The target is a DUF1203 domain-containing protein from Enterobacterales.

Target sequence: MAYTIRGLDSREFTHLFGQDERYLALHLAVRKRADKNAGFPDRIALRDVPEGEYAILVNHAYQPAATPYSGRHAIYIHEGCTTQGVYQDEVPAYLTTRLLSLRAFNAAHMIITAEVTPGSEAEPLILQMLRQPETAYIHVHSARFGCYLCVIERS

Starting binder sequence: GEERERRAQLAIIVLRAIFEAMRNVFYAAKAAGASKEEIKEAFEKLAEKYQEAFDKLIEKLDPEDKAFFQKALRDEIEMYRRLLQ

Structure prediction before any mutation:
Amino acid sequence: MAYTIRGLDSREFTHLFGQDERYLALHLAVRKRADKNAGFPDRIALRDVPEGEYAILVNHAYQPAATPYSGRHAIYIHEGCTTQGVYQDEVPAYLTTRLLSLRAFNAAHMIITAEVTPGSEAEPLILQMLRQPETAYIHVHSARFGCYLCVIERS
Amino acid sequence: GEERERRAQLAIIVLRAIFEAMRNVFYAAKAAGASKEEIKEAFEKLAEKYQEAFDKLIEKLDPEDKAFFQKALRDEIEMYRRLLQ
């Protein structure tokens, strides 16, 4: 079973890059400078924002489908990042170091099953979820804050 | 004054609602299986109507505030156009 873990498309956010705080506030967005004391997990590259660089905290509609599971949440993105994170048959350190909420969706964008797991133990569970024919994709959230992290698909 | 601030605050509220509506058309239609061509046709009609309605809503704002809000709406529309290429 082959799978891909994928970050967000930077083109959804490039209009926010380099804008002043008034512009960001219009989008309910906040710029923060990353430091070593707190992780700023970027959803584009699926890496922490490097120390001294900027993150934008923005309310993102991670599930826009018209179902009861429509959802938005605050996420960090790396300001200026255009490199989408893509991991083939590998769970990156970005995920293995966290407690994860995995939510399997069907083609109608309804949740069919969900599990919480330490990220270091996630791969067997990902494979088990993807073996179910009804699973169209998996959304990964941080279990602590509930924030969307990335999507997992068969590949 | 207070009236100017209230008009600007209303403009912000309405613009955010327009952003949400455009996002829903783009992503919900995509999730429902619409083609890029179908999404583009619907989106361009929607963007035209929202631009007209919004311009009327903000017509009495100071020119500087009008320019700020008009730019933000154009930037959002252009973002979706790029995604539809």

All structures and binding outcomes here are computed predictions, not measurements.

## Candidate 1

The starting binder is our reference. In its third helix, Glu76 hydrogen-bonds to target His15, and Met79 rests against target Glu12 and His15. What verdict would you give glutamate 76 to aspartate with methionine 79 to leucine?

Prediction: Neutral; binding is about flat.

Leu79 keeps methionine's contacts, while the shorter Asp76 gives up the hydrogen bond, suggesting that this bond is dispensable. The reference stays.

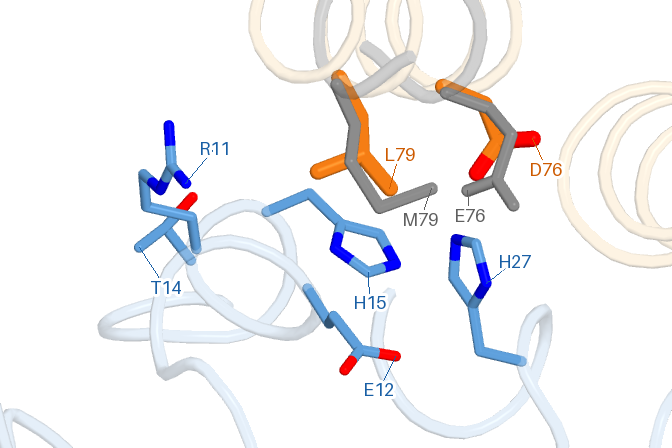
Methionine 79 to leucine and glutamate 76 to aspartate near target Glu12, His15 and His27, with old side chains gray, new ones orange and target residues blue. Throughout, dashed lines are the polar contacts of just the one model drawn; some don't hold up in repeat predictions, and the text doesn't count them.

## Candidate 2

In the binder's first helix, Arg16 hydrogen-bonds to the backbone of target Ala25 and Leu26 and lies against Leu28. Binder Ala28 grazes target Pro64. Up, down or flat: where does binding go with arginine 16 to histidine and alanine 28 to serine?

Prediction: Sharply down.

His16 still meets target Leu28 but loses the backbone bonds, probably for lack of arginine's reach. Ser28 bonds to the backbone of target Pro64, apparently without compensating.

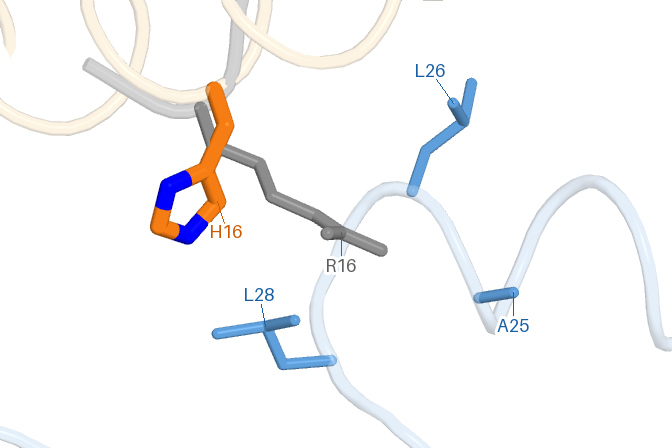
Arginine 16 to histidine beside target Ala25, Leu26 and Leu28.

## Candidate 3

Binder Ala31, in the first helix, touches target Ala65 and His109, with a backbone hydrogen bond to the latter. Binder Phe68, in the third, covers target Arg22, Tyr23 and Leu26. Do alanine 31 to phenylalanine and phenylalanine 68 to leucine weaken or strengthen the association?

Prediction: They strengthen it.

Phe31 loses the backbone bond but spreads across target Pro64, Ala65 and His109. Leu68 keeps its predecessor's partners, and binder Lys71 and Ala72 now reach target Tyr23. Broader loop coverage or a snugger helix could explain the gain. Both edits carry into the new reference.

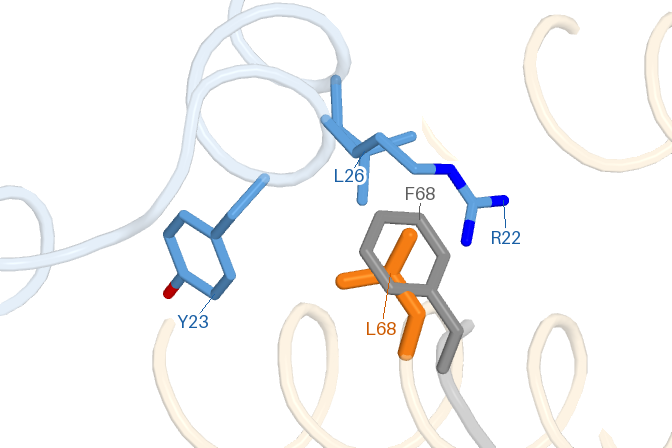
Phenylalanine 68 to leucine against target Arg22, Tyr23 and Leu26.

## Candidate 4

Binder Phe19 leans on target His27, while binder Glu76 now only brushes target His15 and His27. Is binding diminished by phenylalanine 19 to arginine with glutamate 76 to threonine?

Prediction: Yes, it is diminished.

Arg19 bonds to the backbone of target Leu26, while binder Arg16 loses its grip there, so the arginines may compete. Thr76 hardly reaches the target.

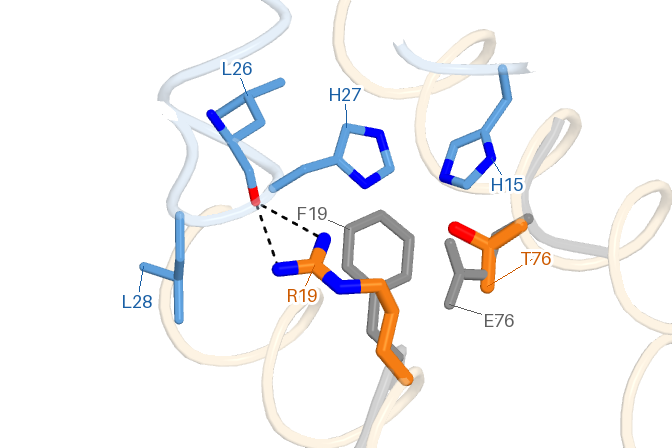
Phenylalanine 19 to arginine and glutamate 76 to threonine near target His15, Leu26 and His27.

## Candidate 5

Binder Ile12 touches target Leu26, binder Glu20 forms a salt bridge with target Arg72, and binder Leu83 contacts target Arg11 and Glu12. Would isoleucine 12 to histidine, glutamate 20 to methionine and leucine 83 to isoleucine make any difference?

Prediction: Yes, the binder holds more weakly.

Uncharged Met20 cannot keep the salt bridge, and Ile83 loses target Glu12. His12 bonds to the backbone of target Leu26 as binder Arg16 loses its backbone bonds. Any of these losses could outweigh the new bonds that binder Arg23 makes.

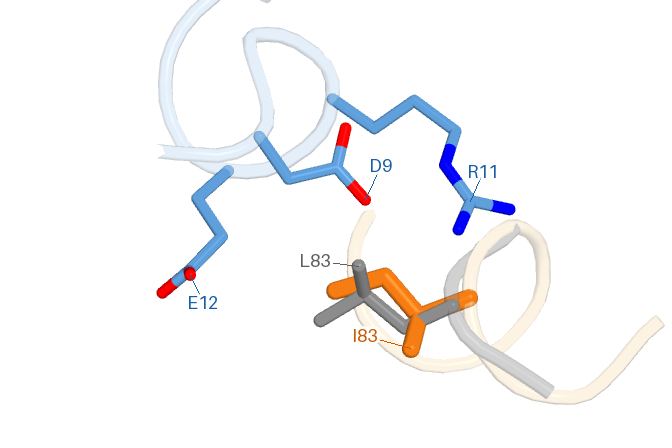
Leucine 83 to isoleucine near target Asp9, Arg11 and Glu12.

## Candidate 6

Binder Leu15 and Leu68 both touch target Leu26, and Leu68 also meets target Arg22 and Tyr23. How would you judge leucine 15 to phenylalanine with leucine 68 to glutamine?

Prediction: Very unfavourable; binding falls steeply.

Phe15 only skims the target, and polar Gln68 trades its packing for a hydrogen bond to target Asp20. Losing nonpolar cover around target Leu26 is the likely cost.

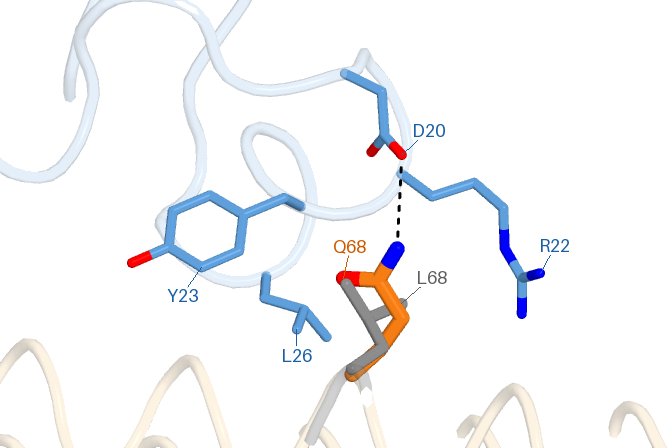
Leucine 68 to glutamine near target Asp20, Arg22, Tyr23 and Leu26.

## Candidate 7

Binder Arg23 lies against target Ala61, near the like charge of target Arg72, and binder Tyr27 rests on target Pro64. Does binding go up, down or stay flat with arginine 23 to asparagine and tyrosine 27 to leucine?

Prediction: Far down.

Asn23 removes the repulsion but scarcely reaches Ala61, while Leu27 still touches Pro64. The smaller side chains may cover this surface too thinly.

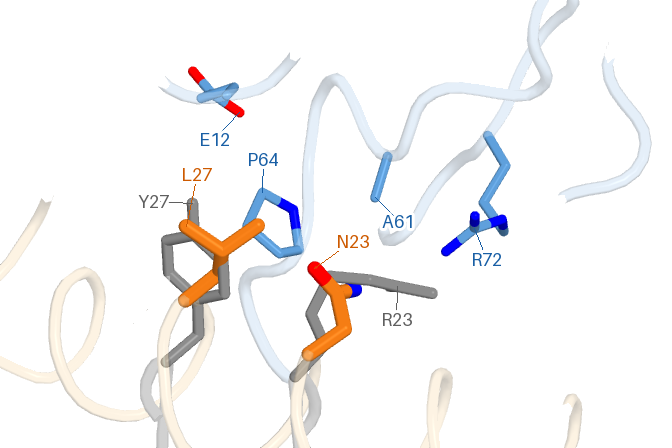
Arginine 23 to asparagine and tyrosine 27 to leucine near target Ala61, Pro64 and Arg72.

## Candidate 8

Binder Arg23 meets target Ala61, and binder Leu68 spans target Arg22, Tyr23 and Leu26. Do arginine 23 to tyrosine and leucine 68 to isoleucine loosen or tighten the association?

Prediction: They loosen it greatly.

The new tyrosine reaches target Ala61 and Pro64, but Ile68 loses target Leu26. Isoleucine's branch near the backbone may fit poorly, though losing the arginine could matter too.

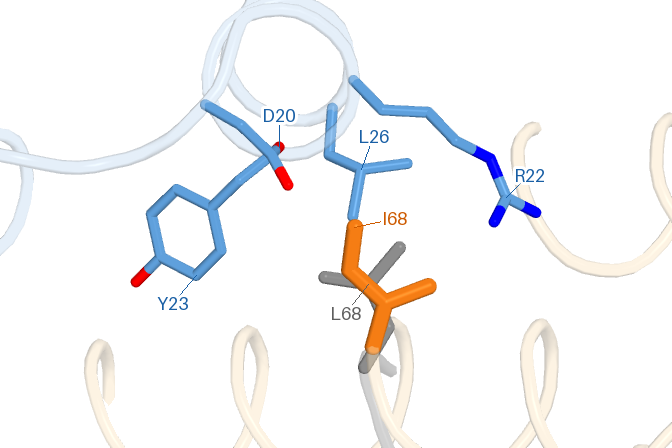
Leucine 68 to isoleucine near target Arg22, Tyr23 and Leu26.

## Candidate 9

Binder Tyr27 sits on target Pro64, and binder Leu68 on the target helix carrying Tyr23. Does binding suffer with tyrosine 27 to leucine and leucine 68 to tryptophan?

Prediction: Yes, severely.

Both replacements keep their partners, but binder Phe69 leaves target Leu26, and binder Lys71 and Ala72 leave target Tyr23. Bulky tryptophan may prop the helices apart. Leu27, shared with candidate 7, is also suspect.

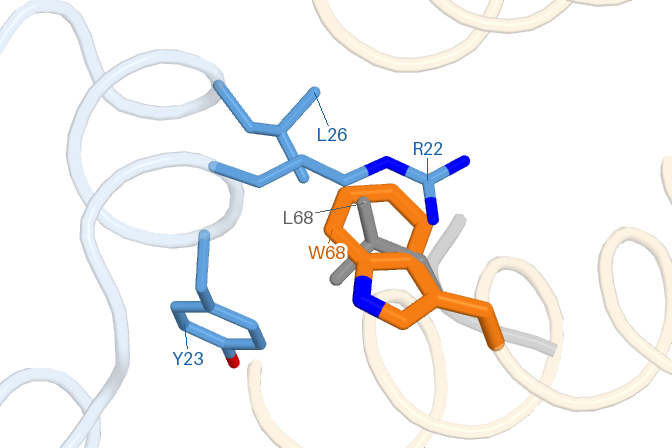
Leucine 68 to tryptophan against target Arg22, Tyr23 and Leu26.

## Candidate 10

Binder Arg16 grips the target backbone at Ala25 and Leu26, while binder Met79 and Leu83 together cover target Arg11, Glu12 and His15. Would arginine 16 to lysine, methionine 79 to glutamine and leucine 83 to lysine change binding?

Prediction: Yes, it becomes far weaker.

No reliable bound arrangement emerges, so contacts cannot explain the result. Lysine may not reproduce arginine's forked hydrogen bonding, and the other edits make a nonpolar patch polar.

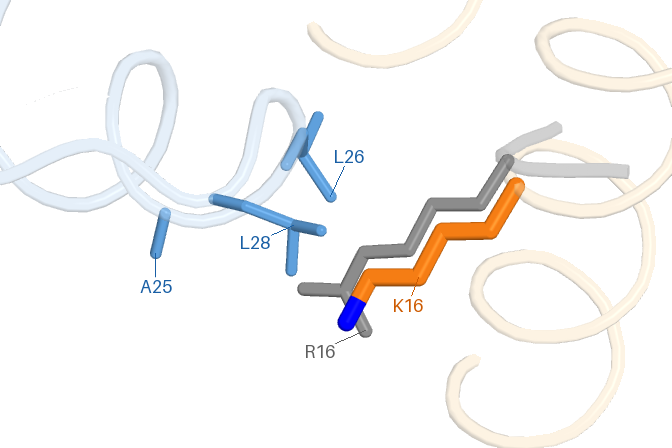
Arginine 16 to lysine with target Ala25, Leu26 and Leu28.

## Candidate 11

Binder Arg23 touches target Ala61. Binder Lys71 and Asp75 both contact target Tyr23, with Asp75 hydrogen-bonding to it. What is your verdict on arginine 23 to phenylalanine, lysine 71 to isoleucine and aspartate 75 to isoleucine?

Prediction: Strongly unfavourable; binding drops.

Ile71 loses steady contact, and Ile75 touches target His15 and Tyr23 but cannot keep the hydrogen bond. Phe23 adds contact with target Pro64. Every replacement of binder Arg23 has accompanied a large predicted loss, although none came alone.

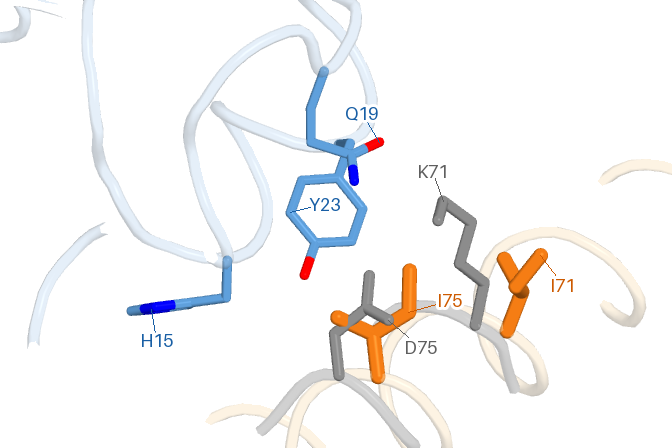
Aspartate 75 to isoleucine and lysine 71 to isoleucine near target His15, Gln19 and Tyr23.

## Candidate 12

Binder Glu64 forms a salt bridge with target Arg22, which binder Leu68 also touches. Up, down or flat for glutamate 64 to aspartate with leucine 68 to glutamine?

Prediction: Down.

The shorter Asp64 loses the bridge. Gln68 hydrogen-bonds to target Arg22 and retains Leu26 but loses Tyr23. That remaining packing may explain why the drop is milder than in candidate 6.

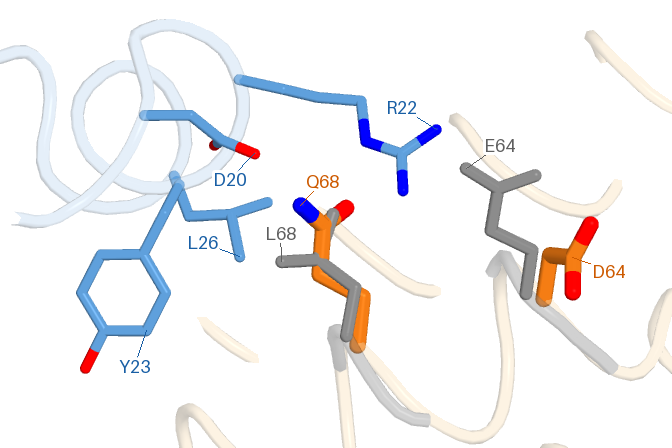
Leucine 68 to glutamine and glutamate 64 to aspartate near target Arg22, Tyr23 and Leu26.

## Candidate 13

Binder Leu10 and Ala28 have no lasting target contact, while binder Arg82 hydrogen-bonds to target Arg11 and Thr14. Do leucine 10 to glutamate, alanine 28 to glutamine and arginine 82 to asparagine weaken or strengthen the association?

Prediction: They strengthen it.

Glu10 and Gln28 stay clear of the target, and Asn82 keeps only its backbone bond to Arg11. The contacts do not explain the gain, though removing positive charge near target Arg11 might help. All three edits enter the new reference.

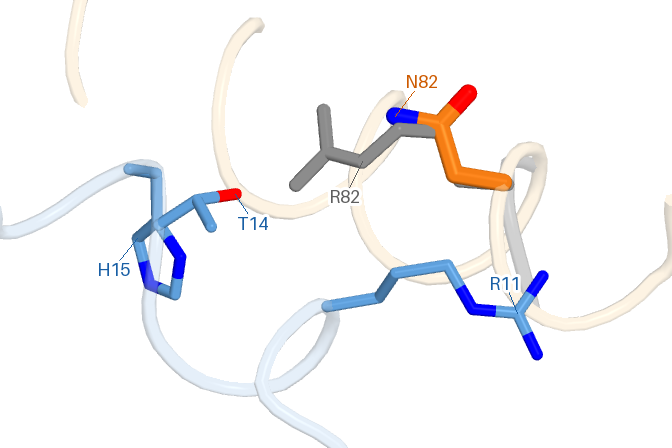
Arginine 82 to asparagine near target Arg11, Thr14 and His15.

## Candidate 14

Binder Phe31 covers target Pro64, Ala65 and His109, while Ala42, in the binder's second helix, makes no steady contact. Is binding reduced by phenylalanine 31 to aspartate with alanine 42 to isoleucine?

Prediction: Yes, it is reduced.

Asp31 hydrogen-bonds to His109 but gives up the ring's packing, and Ile42 remains off the interface. These target loops seem to prefer a broad nonpolar partner.

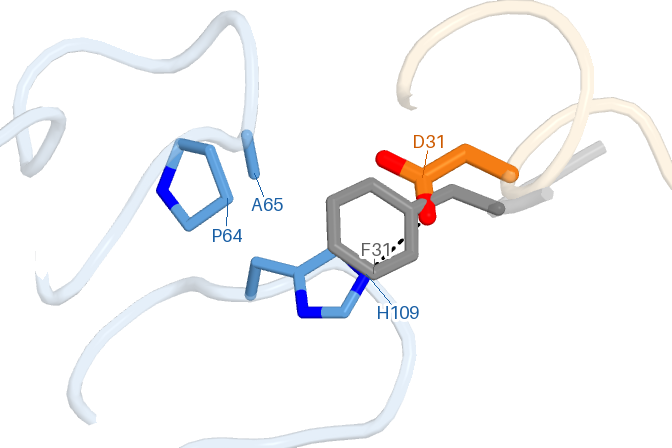
Phenylalanine 31 to aspartate beside target Pro64, Ala65 and His109.

## Candidate 15

Binder Arg16 bonds to the target backbone, Phe31 covers the target's Pro64 and His109 loops, and Asp65 pairs with target Arg22. Would binding differ after arginine 16 to alanine, phenylalanine 31 to tyrosine and aspartate 65 to alanine?

Prediction: Yes, it would be much weaker.

The modelled placement is too uncertain to show contacts. Alanine side chains offer neither hydrogen bonds nor salt bridges, a plausible cause, and tyrosine's own effect is unknown.

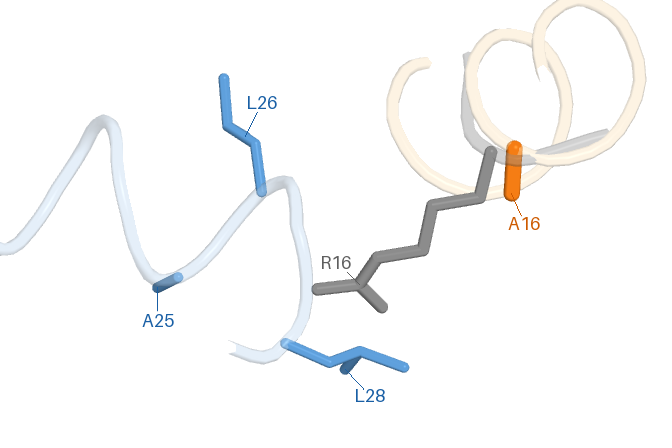
Arginine 16 to alanine, laid onto the earlier design's pose, beside target Ala25, Leu26 and Leu28.

## Candidate 16

Binder Ile12 touches target Leu26, and binder Glu48, in the second helix, has no regular target partner. How would you rate isoleucine 12 to threonine with glutamate 48 to alanine?

Prediction: Neutral; binding is essentially unchanged.

Thr12, branched like isoleucine, keeps the contact, and binder Leu15 regains its own with Leu26. Ala48 stays away from the target. Position 12 seems to tolerate a smaller side chain, and the reference stands.

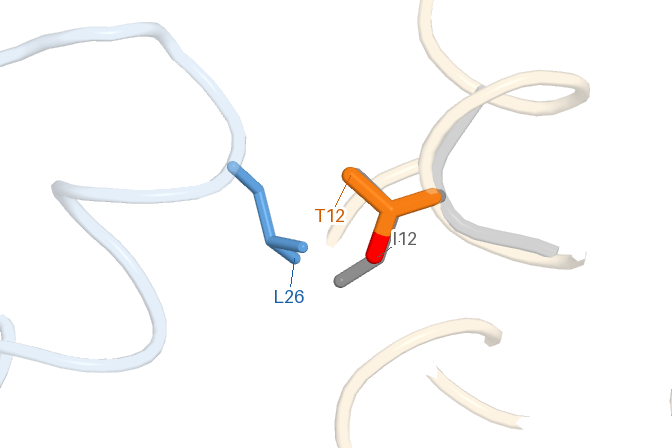
Isoleucine 12 to threonine beside target Leu26.

## What this target wants

The best design is candidate 13, which includes candidate 3's edits. It has a confidently modelled interface and is predicted to bind far better than the start.

Final binder sequence: GEERERRAQEAIIVLRAIFEAMRNVFYQAKFAGASKEEIKEAFEKLAEKYQEAFDKLIEKLDPEDKALFQKALRDEIEMYRNLLQ

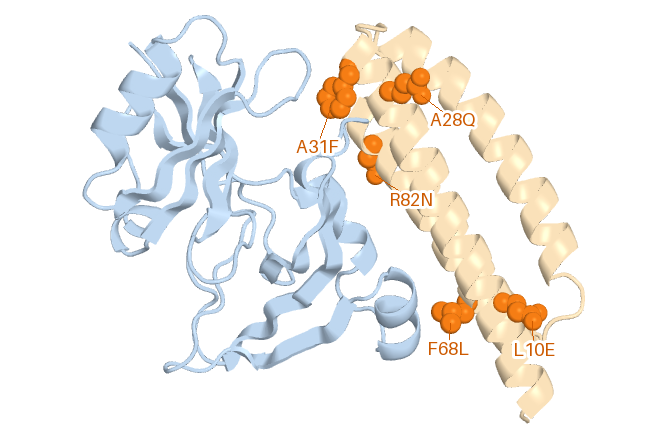
The final complex, with the target pale blue, the binder pale orange and side chains that differ from the start as orange spheres.

Because edits came in groups, each position's role is an inference. On the binder's first helix, the predictions favor Arg16 bonding to the backbone of target Ala25 and Leu26, Phe19 against target His27, and Glu20 paired with target Arg72. They also favor keeping Arg23, despite the nearby like charge, and aromatic rings at 27 and 31 over the target's Pro64 loop.

On the third helix, they favor medium-sized, nonpolar Leu68 against target Arg22, Tyr23 and Leu26, acidic side chains that reach target Arg22, and Asp75 bonding to target Tyr23. Nonpolar residues at binder positions 79 and 83 suit the patch around target Glu12, and a neutral Asn82 may help beside it.

The predictions argue against replacing binder Arg16 or Arg23, crowding the backbone site that Arg16 holds, putting glutamine, isoleucine or tryptophan at 68, and trading broad packing for an isolated hydrogen bond.